Mutating a minibinder against a fungal But2 domain protein

The target, a ubiquitin 3 binding protein But2 C-terminal domain-containing protein from Helotiales, possibly just one domain of it: MKFFISLLPLAAIAAAQDTLAQDGLVPSTLVAPTGDFSLGVWNPMNSWTGKIVNAVAGGFFVGKKANTTSCPTVEGLDCSLFPGNETVLTGGNGTLFLSVAVPGGQQVYVTPSGALGYTPPHTTSKPDGSLVDGFLRYQSQTGGAPIPLSFQDRAFKACPVANEEGVFQIYSQAVGNPEDECVYVQLRTYPGSLHAWQY

The starting design, an 82-residue helical minibinder: LLEALYERQGGPFARKEVDESIENNVRRLLKKVRTPEEAEEMIREAEEKLAELDPEEDDPEEIEFYMMRLVIARQALERLRQ

The two are predicted to dock like this:
Amino acid sequence: MKFFISLLPLAAIAAAQDTLAQDGLVPSTLVAPTGDFSLGVWNPMNSWTGKIVNAVAGGFFVGKKANTTSCPTVEGLDCSLFPGNETVLTGGNGTLFLSVAVPGGQQVYVTPSGALGYTPPHTTSKPDGSLVDGFLRYQSQTGGAPIPLSFQDRAFKACPVANEEGVFQIYSQAVGNPEDECVYVQLRTYPGSLHAWQY
Amino acid sequence: LLEALYERQGGPFARKEVDESIENNVRRLLKKVRTPEEAEEMIREAEEKLAELDPEEDDPEEIEFYMMRLVIARQALERLRQ
């Protein structure tokens, strides 16, 4: 009985994992999201599949790269420790943040129009009605393909930016109105490693 | 083909996200592709690319890319023939 009882914890762990996967509360063999990641757009019908998403000027874009990160010149801050110049994120376990060292962090949000934005350094300010919860990523049991990011169980769309040829802004598919000019995209997560001070 | 795409995601939303991607892409493709012959050419191109790839050795994302293109082109062809 005691030996059989000690075997029950192992069987209960396996059964709990199967039950959670069946209920949809936890994807399959989801390992808690660890490590930072970058985002690439993925749509097999679109020639700019694989392009990296950049955080620029409070939004997320494809085809736009300027002024992604900065590190201020202040006493006691060694900017060589924060070499990141590519957009790197952390989370995807409910909430999402830019991978930054600036105190207070920089949180990703979805506006009522569906646009993805991020908070400026040193503030939690965001447009009224913005959502911060519902960002998820899973690790596939079979491996191989990059883990997609979702927001409220939906993928994203890339919408053209007026007067900026080749530039698209990232919107959630789950929020806001459909627009005919937007391209449906998955945002796929790829290992990211370079840590920035701020965006 | 479609079942293989579902398996590649492995999560509880994989089927929904694959179905949604296909539906959106078929609708968008049909705005540009007006003839069955155009869809048939896309099918041949995707089949040729997939035949060049080894599912056990080549990049799984590239394989998924062409599998998805093939499904989308086939569904577009089906609608063009209605």

The site combines strand residues of the target, including Trp42, Tyr184, Gln186, Arg188 and Tyr190, with the loops around them. The binder's second helix lies against target Tyr184 and reaches Arg154, Asn43 and Met45. Its fourth helix covers target Trp42, Pro44 and Met45 and pairs glutamates with Arg188, while the loop after its first helix touches target Tyr138 and Asp153.

All structures and effects on binding here are computed, and none is measured. At each step, a script mutates the best design so far, the incumbent, and the variant is compared with it. Mutated positions always belong to the binder.

The first step changes Gln9 to Met, which is predicted to be tolerated, with no real change in binding. Gln9, in the first helix, only grazes target Gln186 and Arg188, whereas methionine rests against target Trp42. A flexible nonpolar chain is a reasonable partner for an aromatic ring, but the contact brings no clear benefit, and the starting design remains the incumbent.

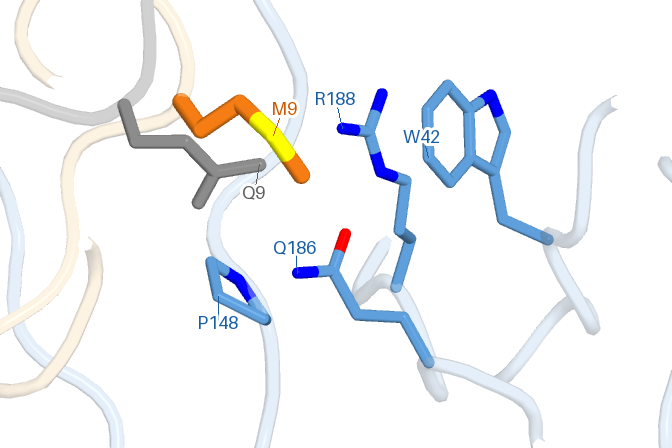
Gln9 to Met near target Trp42, Pro148, Gln186 and Arg188, with the old side chain in gray, the new one in orange and target residues in blue. In every panel, a dashed line is a polar contact in that particular model; some don't hold up in repeat predictions, and the text doesn't count them.

Next come Glu7 to Gln and Glu17 to Gly, together a large predicted loss. The variant cannot be placed on the target with confidence. Glu7, in the first helix, has no lasting contact, and Glu17, in the second, just brushes target Pro148, Ser150, Asp153, Tyr184 and Gln186. Glycine may loosen the helix and leave empty space there, though the two mutations cannot be judged separately.

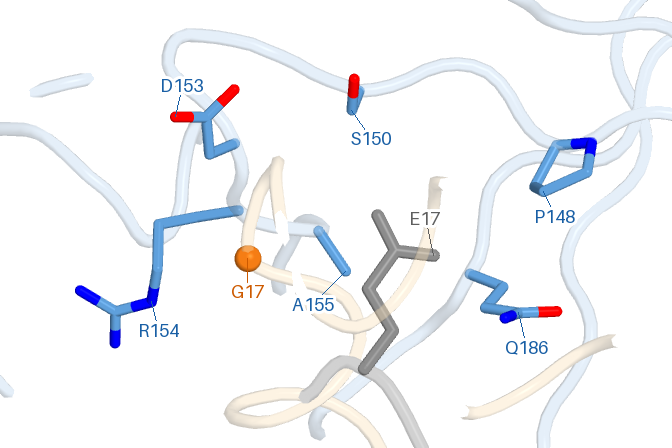
Glu17 to Gly, overlaid on the incumbent's pose, with target Pro148, Ser150, Asp153, Arg154, Ala155 and Gln186.

With Glu7 to Gln and Arg69 to Ile, the design is predicted to bind far more weakly. No reliable pose emerges. Arg69, in the fourth helix, lies along target Pro44 and Met45 and hydrogen bonds to the backbone of Pro44. Isoleucine is shorter and its side chain cannot make that bond, a plausible cause, although Gln7 is present again and may contribute.

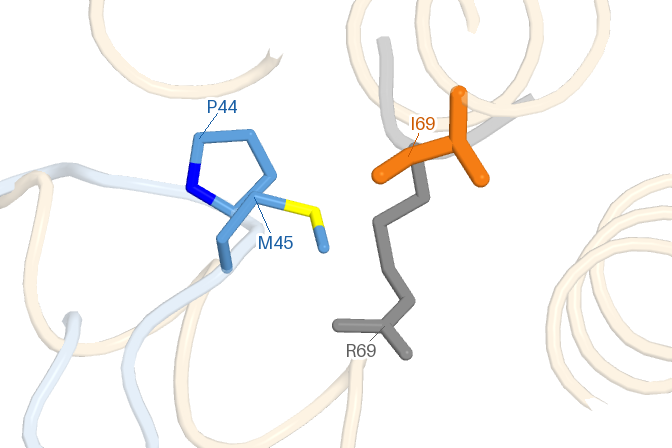
Arg69 to Ile, superimposed on the incumbent's pose, beside target Pro44 and Met45.

Changing Glu20 to His and Glu61 to Tyr is computed to be highly unfavorable, and leaves the binding mode uncertain. In the incumbent, Glu20 forms a salt bridge with target Arg154 and leans on Tyr184. Glu61 pairs with target Arg188, hydrogen bonds to Tyr190 and sits against Trp42 and Pro146. Neither replacement has a negative charge to offer an arginine, so either or both could be responsible.

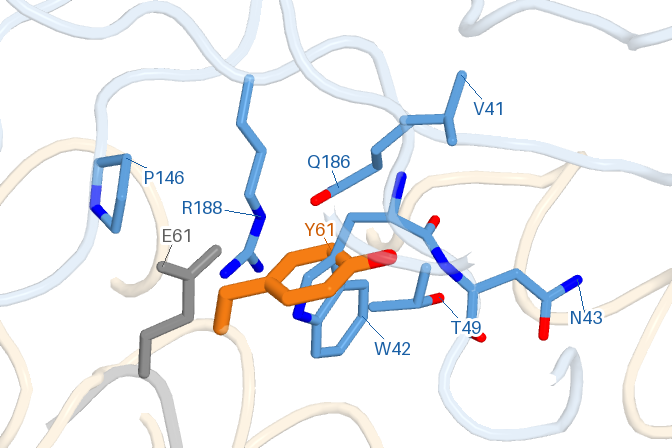
Glu61 to Tyr, placed in the incumbent's pose, among target residues including Trp42, Pro146, Gln186 and Arg188.

Lys31 to Glu, on its own, makes a much poorer predicted binder. Lys31, in the second helix, has only a glancing contact with target Asp180, yet the variant has no dependable pose. Reversing the charge could turn a mild attraction into repulsion, but so slight a contact does not fully explain an effect this large.

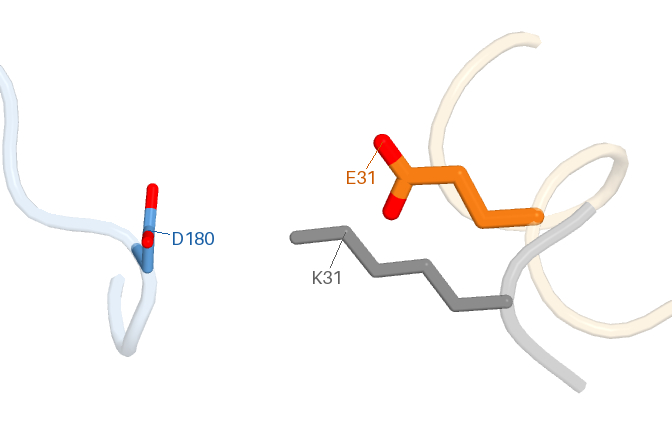
Lys31 to Glu, overlaid on the incumbent's pose, near target Asp180.

The following step pairs Arg8 to His with Lys16 to Met, and is predicted to be severely damaging. Arg8 skims target Ala145, and Lys16 skims target Asp153 and Arg154. Both mutations take away positive charge, which might matter near Asp153, but these faint contacts leave it unclear why the variant fails to settle on the target.

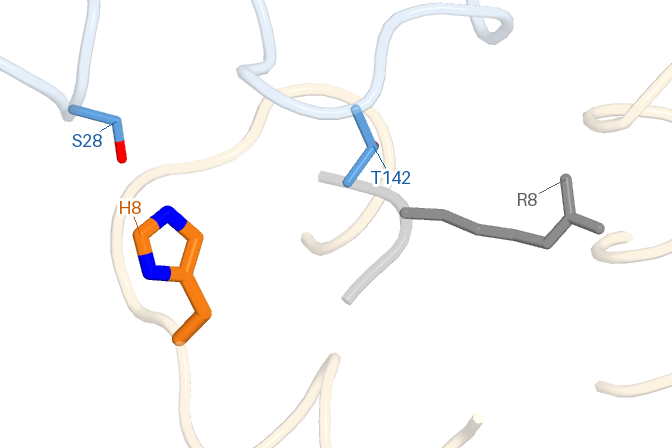
Arg8 to His, set into the incumbent's pose, with target Ser28 and Thr142.

For Glu7 to Pro with Glu64 to Arg, the result is a steep predicted loss, with no trustworthy pose. Glu64, in the fourth helix, rests on target Trp42 and forms a salt bridge with Arg188, so an arginine would set positive charge against positive charge. Position 7 has no contact to lose, but proline tends to break helices. Either mutation could be enough.

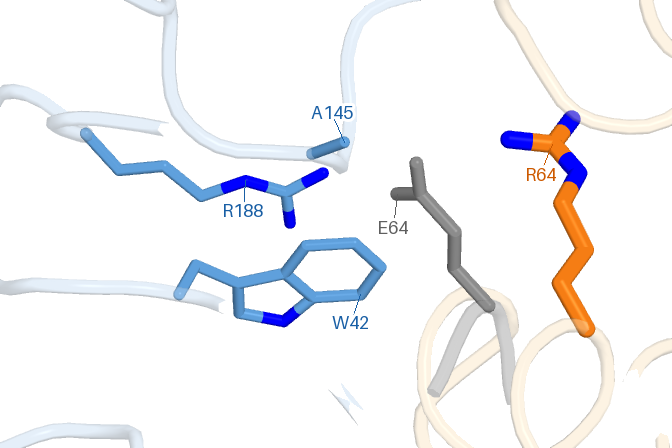
Glu64 to Arg, superimposed on the incumbent's pose, with target Trp42, Ala145 and Arg188.

Met68 to Ala and Ile72 to Glu give a variant predicted to bind much more weakly. Its placement, too, is uncertain. These residues lie one turn apart on the fourth helix, Met68 covering target Trp42 and Pro44, and Ile72 covering target Met45. Shrinking one and charging the other probably spoils the match to this hydrophobic patch. The incumbent is still the starting design.

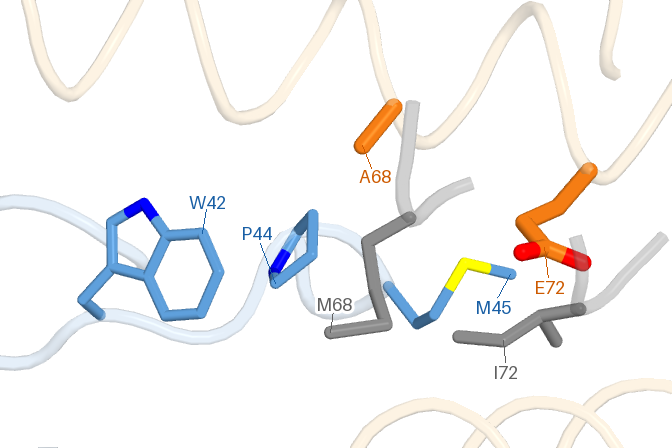
Met68 to Ala and Ile72 to Glu, with target Trp42, Pro44 and Met45.

The next mutation, Glu17 to Phe, is a predicted gain. Where glutamate only brushes the surface, the ring settles against target Pro148, Ser150, Arg154 and Ala155, and the residue's backbone hydrogen bonds to target Tyr184. A large nonpolar group seems to fill this space better, and it also removes a negative charge from beside target Asp153. The glycine tried earlier would have filled none of it. The Phe17 design becomes the incumbent.

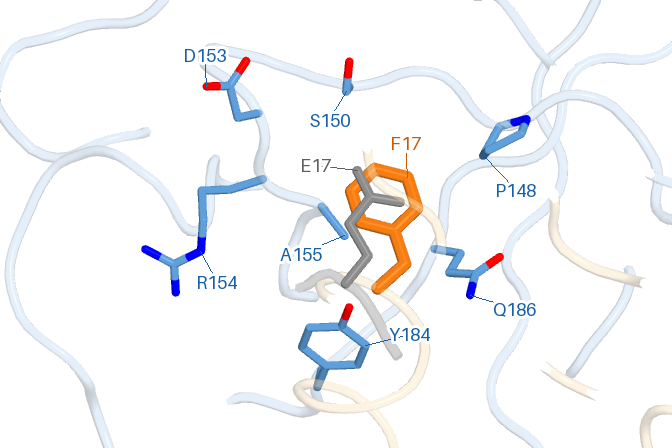
Glu17 to Phe among target Pro148, Ser150, Asp153, Arg154, Ala155, Tyr184 and Gln186.

On that background, Arg8 to Tyr with Gln9 to Met is computed to be favorable. With Phe17 in place, Arg8 already makes backbone-to-backbone hydrogen bonds with target Gly144 and Ala145. Tyrosine keeps them and adds packing against those small residues, which leave room for a flat ring. Met9 gives up glutamine's hydrogen bond to target Gln186 and lies against Pro148.

Elsewhere, binder Lys16 comes to rest on target Asp153 and binder Glu20 bonds to the backbone of target Ala155, while Phe17 loses its bond to Tyr184. Met9 made no difference in the first step, but its surroundings have changed since, so the gain cannot be assigned to Tyr8 alone. Both mutations are carried forward.

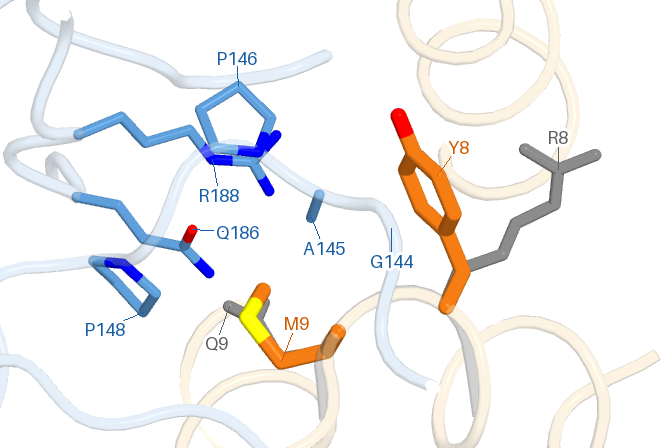
Arg8 to Tyr and Gln9 to Met, with target Gly144, Ala145, Pro146, Pro148, Gln186 and Arg188.

Then Phe13 to Pro is predicted to be very damaging. Phe13, in the loop between the first two helices, lies against target Asp153, while proline touches target Leu30 instead. Binder Tyr8 loses its backbone bonds to target Gly144 and Ala145, and Met9 gains a contact with Trp42. Proline's rigid backbone probably reshapes the loop and displaces the first helix. The incumbent stays.

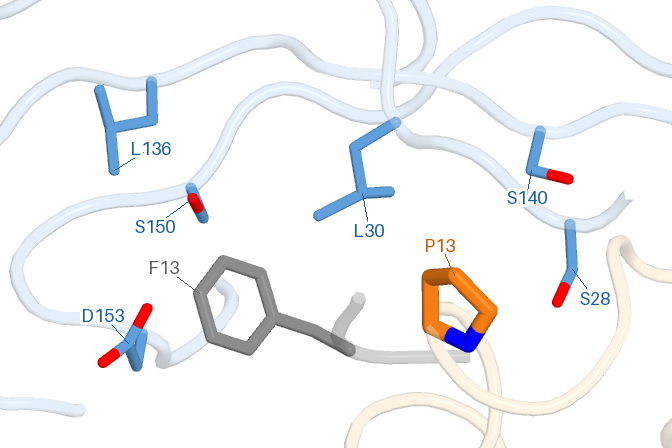
Phe13 to Pro, with target Ser28, Leu30, Leu136, Ser140, Ser150 and Asp153.

Combining Phe13 to Leu with Ser21 to Met yields a better predicted binder. Leucine keeps the contact with target Asp153, so position 13 apparently does not need an aromatic ring. Ser21, in the second helix, touches only target Tyr184, whereas methionine stretches across Trp42, Asn43, Pro44, Tyr184, Val185 and Gln186. A long, flexible side chain suits the space between these strand and loop residues, making Met21 the likelier contributor, though neither mutation is tested alone.

Binder Lys16 now bonds to the backbone of target Asp153 instead of packing on it, and comes close to the like charge of Arg154. Binder Glu20 loses its packing on Arg154 and its bond to Ala155. This variant takes over as the incumbent.

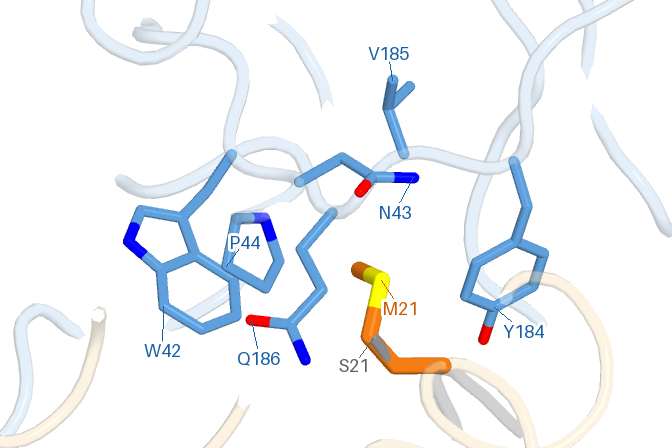
Ser21 to Met, with the old binder overlaid on the new pose, among target Trp42, Asn43, Pro44, Tyr184, Val185 and Gln186.

Glu20 to Tyr brings a large predicted loss. Glutamate forms a salt bridge with target Arg154 and both hydrogen bonds to and packs against Tyr184. Tyrosine lies against target Gln173 and Tyr184 but supplies neither polar interaction. The binder shifts, and its Tyr8 lets go of target Gly144 and Ala145, which its Pro60 now touches, while Met9 meets Trp42. The acid seems to hold the binder in position, consistent with the earlier loss involving His20, so Glu20 stays.

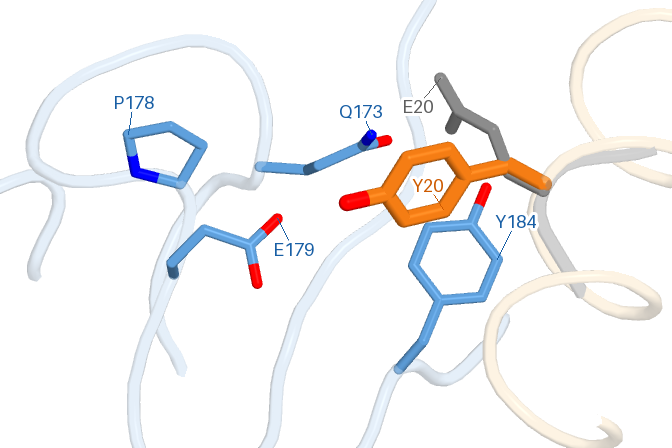
Glu20 to Tyr, with the old binder overlaid on the new pose, near target Gln173, Pro178, Glu179 and Tyr184.

Asn25 to Lys together with Glu64 to Trp is computed to be strongly unfavorable, and no convincing pose remains. Asn25 hydrogen bonds to target Asn43 and sits against Met45, a fit that the longer, charged lysine may not reproduce. Tryptophan at 64 is bulky and, like the arginine tried before, cannot form the salt bridge with target Arg188. The share of each mutation is unknown.

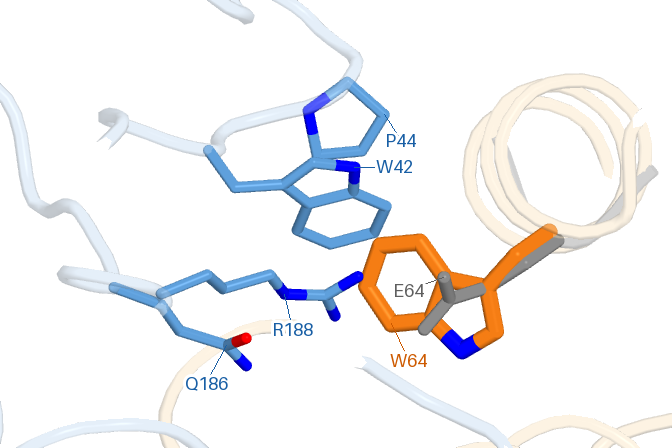
Glu64 to Trp, placed in the incumbent's pose, with target Trp42, Pro44, Gln186 and Arg188.

Changing Ala4 to Phe leaves predicted binding essentially unchanged. Neither side chain, early in the first helix, keeps any contact with the target. Farther away, binder Arg28 gains a hydrogen bond to the backbone of target Asp180, and binder Lys31 a salt bridge with the same residue, without a clear benefit. The incumbent keeps Ala4.

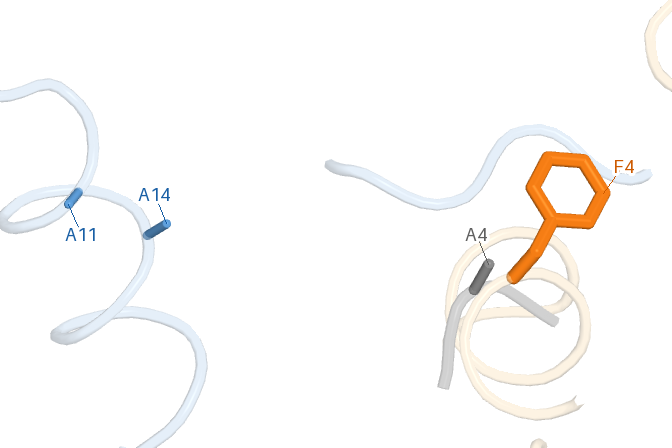
Ala4 to Phe, with target Ala11 and Ala14.

The best design overall carries Arg8 to Tyr, Gln9 to Met, Phe13 to Leu, Glu17 to Phe and Ser21 to Met. Its interface is modelled with confidence, and it is predicted to bind far more tightly than the starting design.

Its sequence: LLEALYEYMGGPLARKFVDEMIENNVRRLLKKVRTPEEAEEMIREAEEKLAELDPEEDDPEEIEFYMMRLVIARQALERLRQ

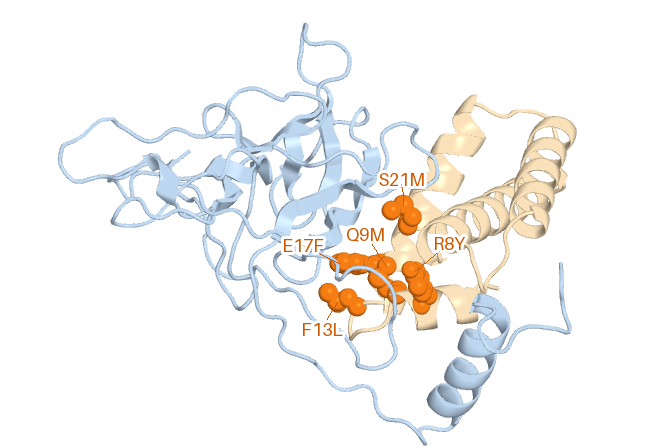
The final complex, with the target in pale blue, the binder in pale orange and the side chains that differ from the start as orange spheres.

For this target, the predictions favor large nonpolar side chains where the second helix faces the site: Phe17 against target Pro148 and Ala155, and Met21 between target Trp42 and Tyr184. They also favor Tyr8 with Met9, along the target's Gly144 to Pro148 loop, and accept leucine at 13. Binder Phe65, Met68 and Ile72 complete the hydrophobic cover over target Trp42, Pro44 and Met45.

Around that packing, the favored designs keep Glu20 for target Arg154, Glu61 and Glu64 for target Arg188, and hydrogen bonds from Asn25 and Arg69 to the target's Asn43 and Pro44. Apart from Glu20, the support for these comes from modelled contacts and paired mutations. The predictions argue against replacing those acids, stripping the hydrophobic cover, or putting proline at 13 or glutamate at 31. Added bulk is favored where it fills space against the target, but not where it costs a salt bridge.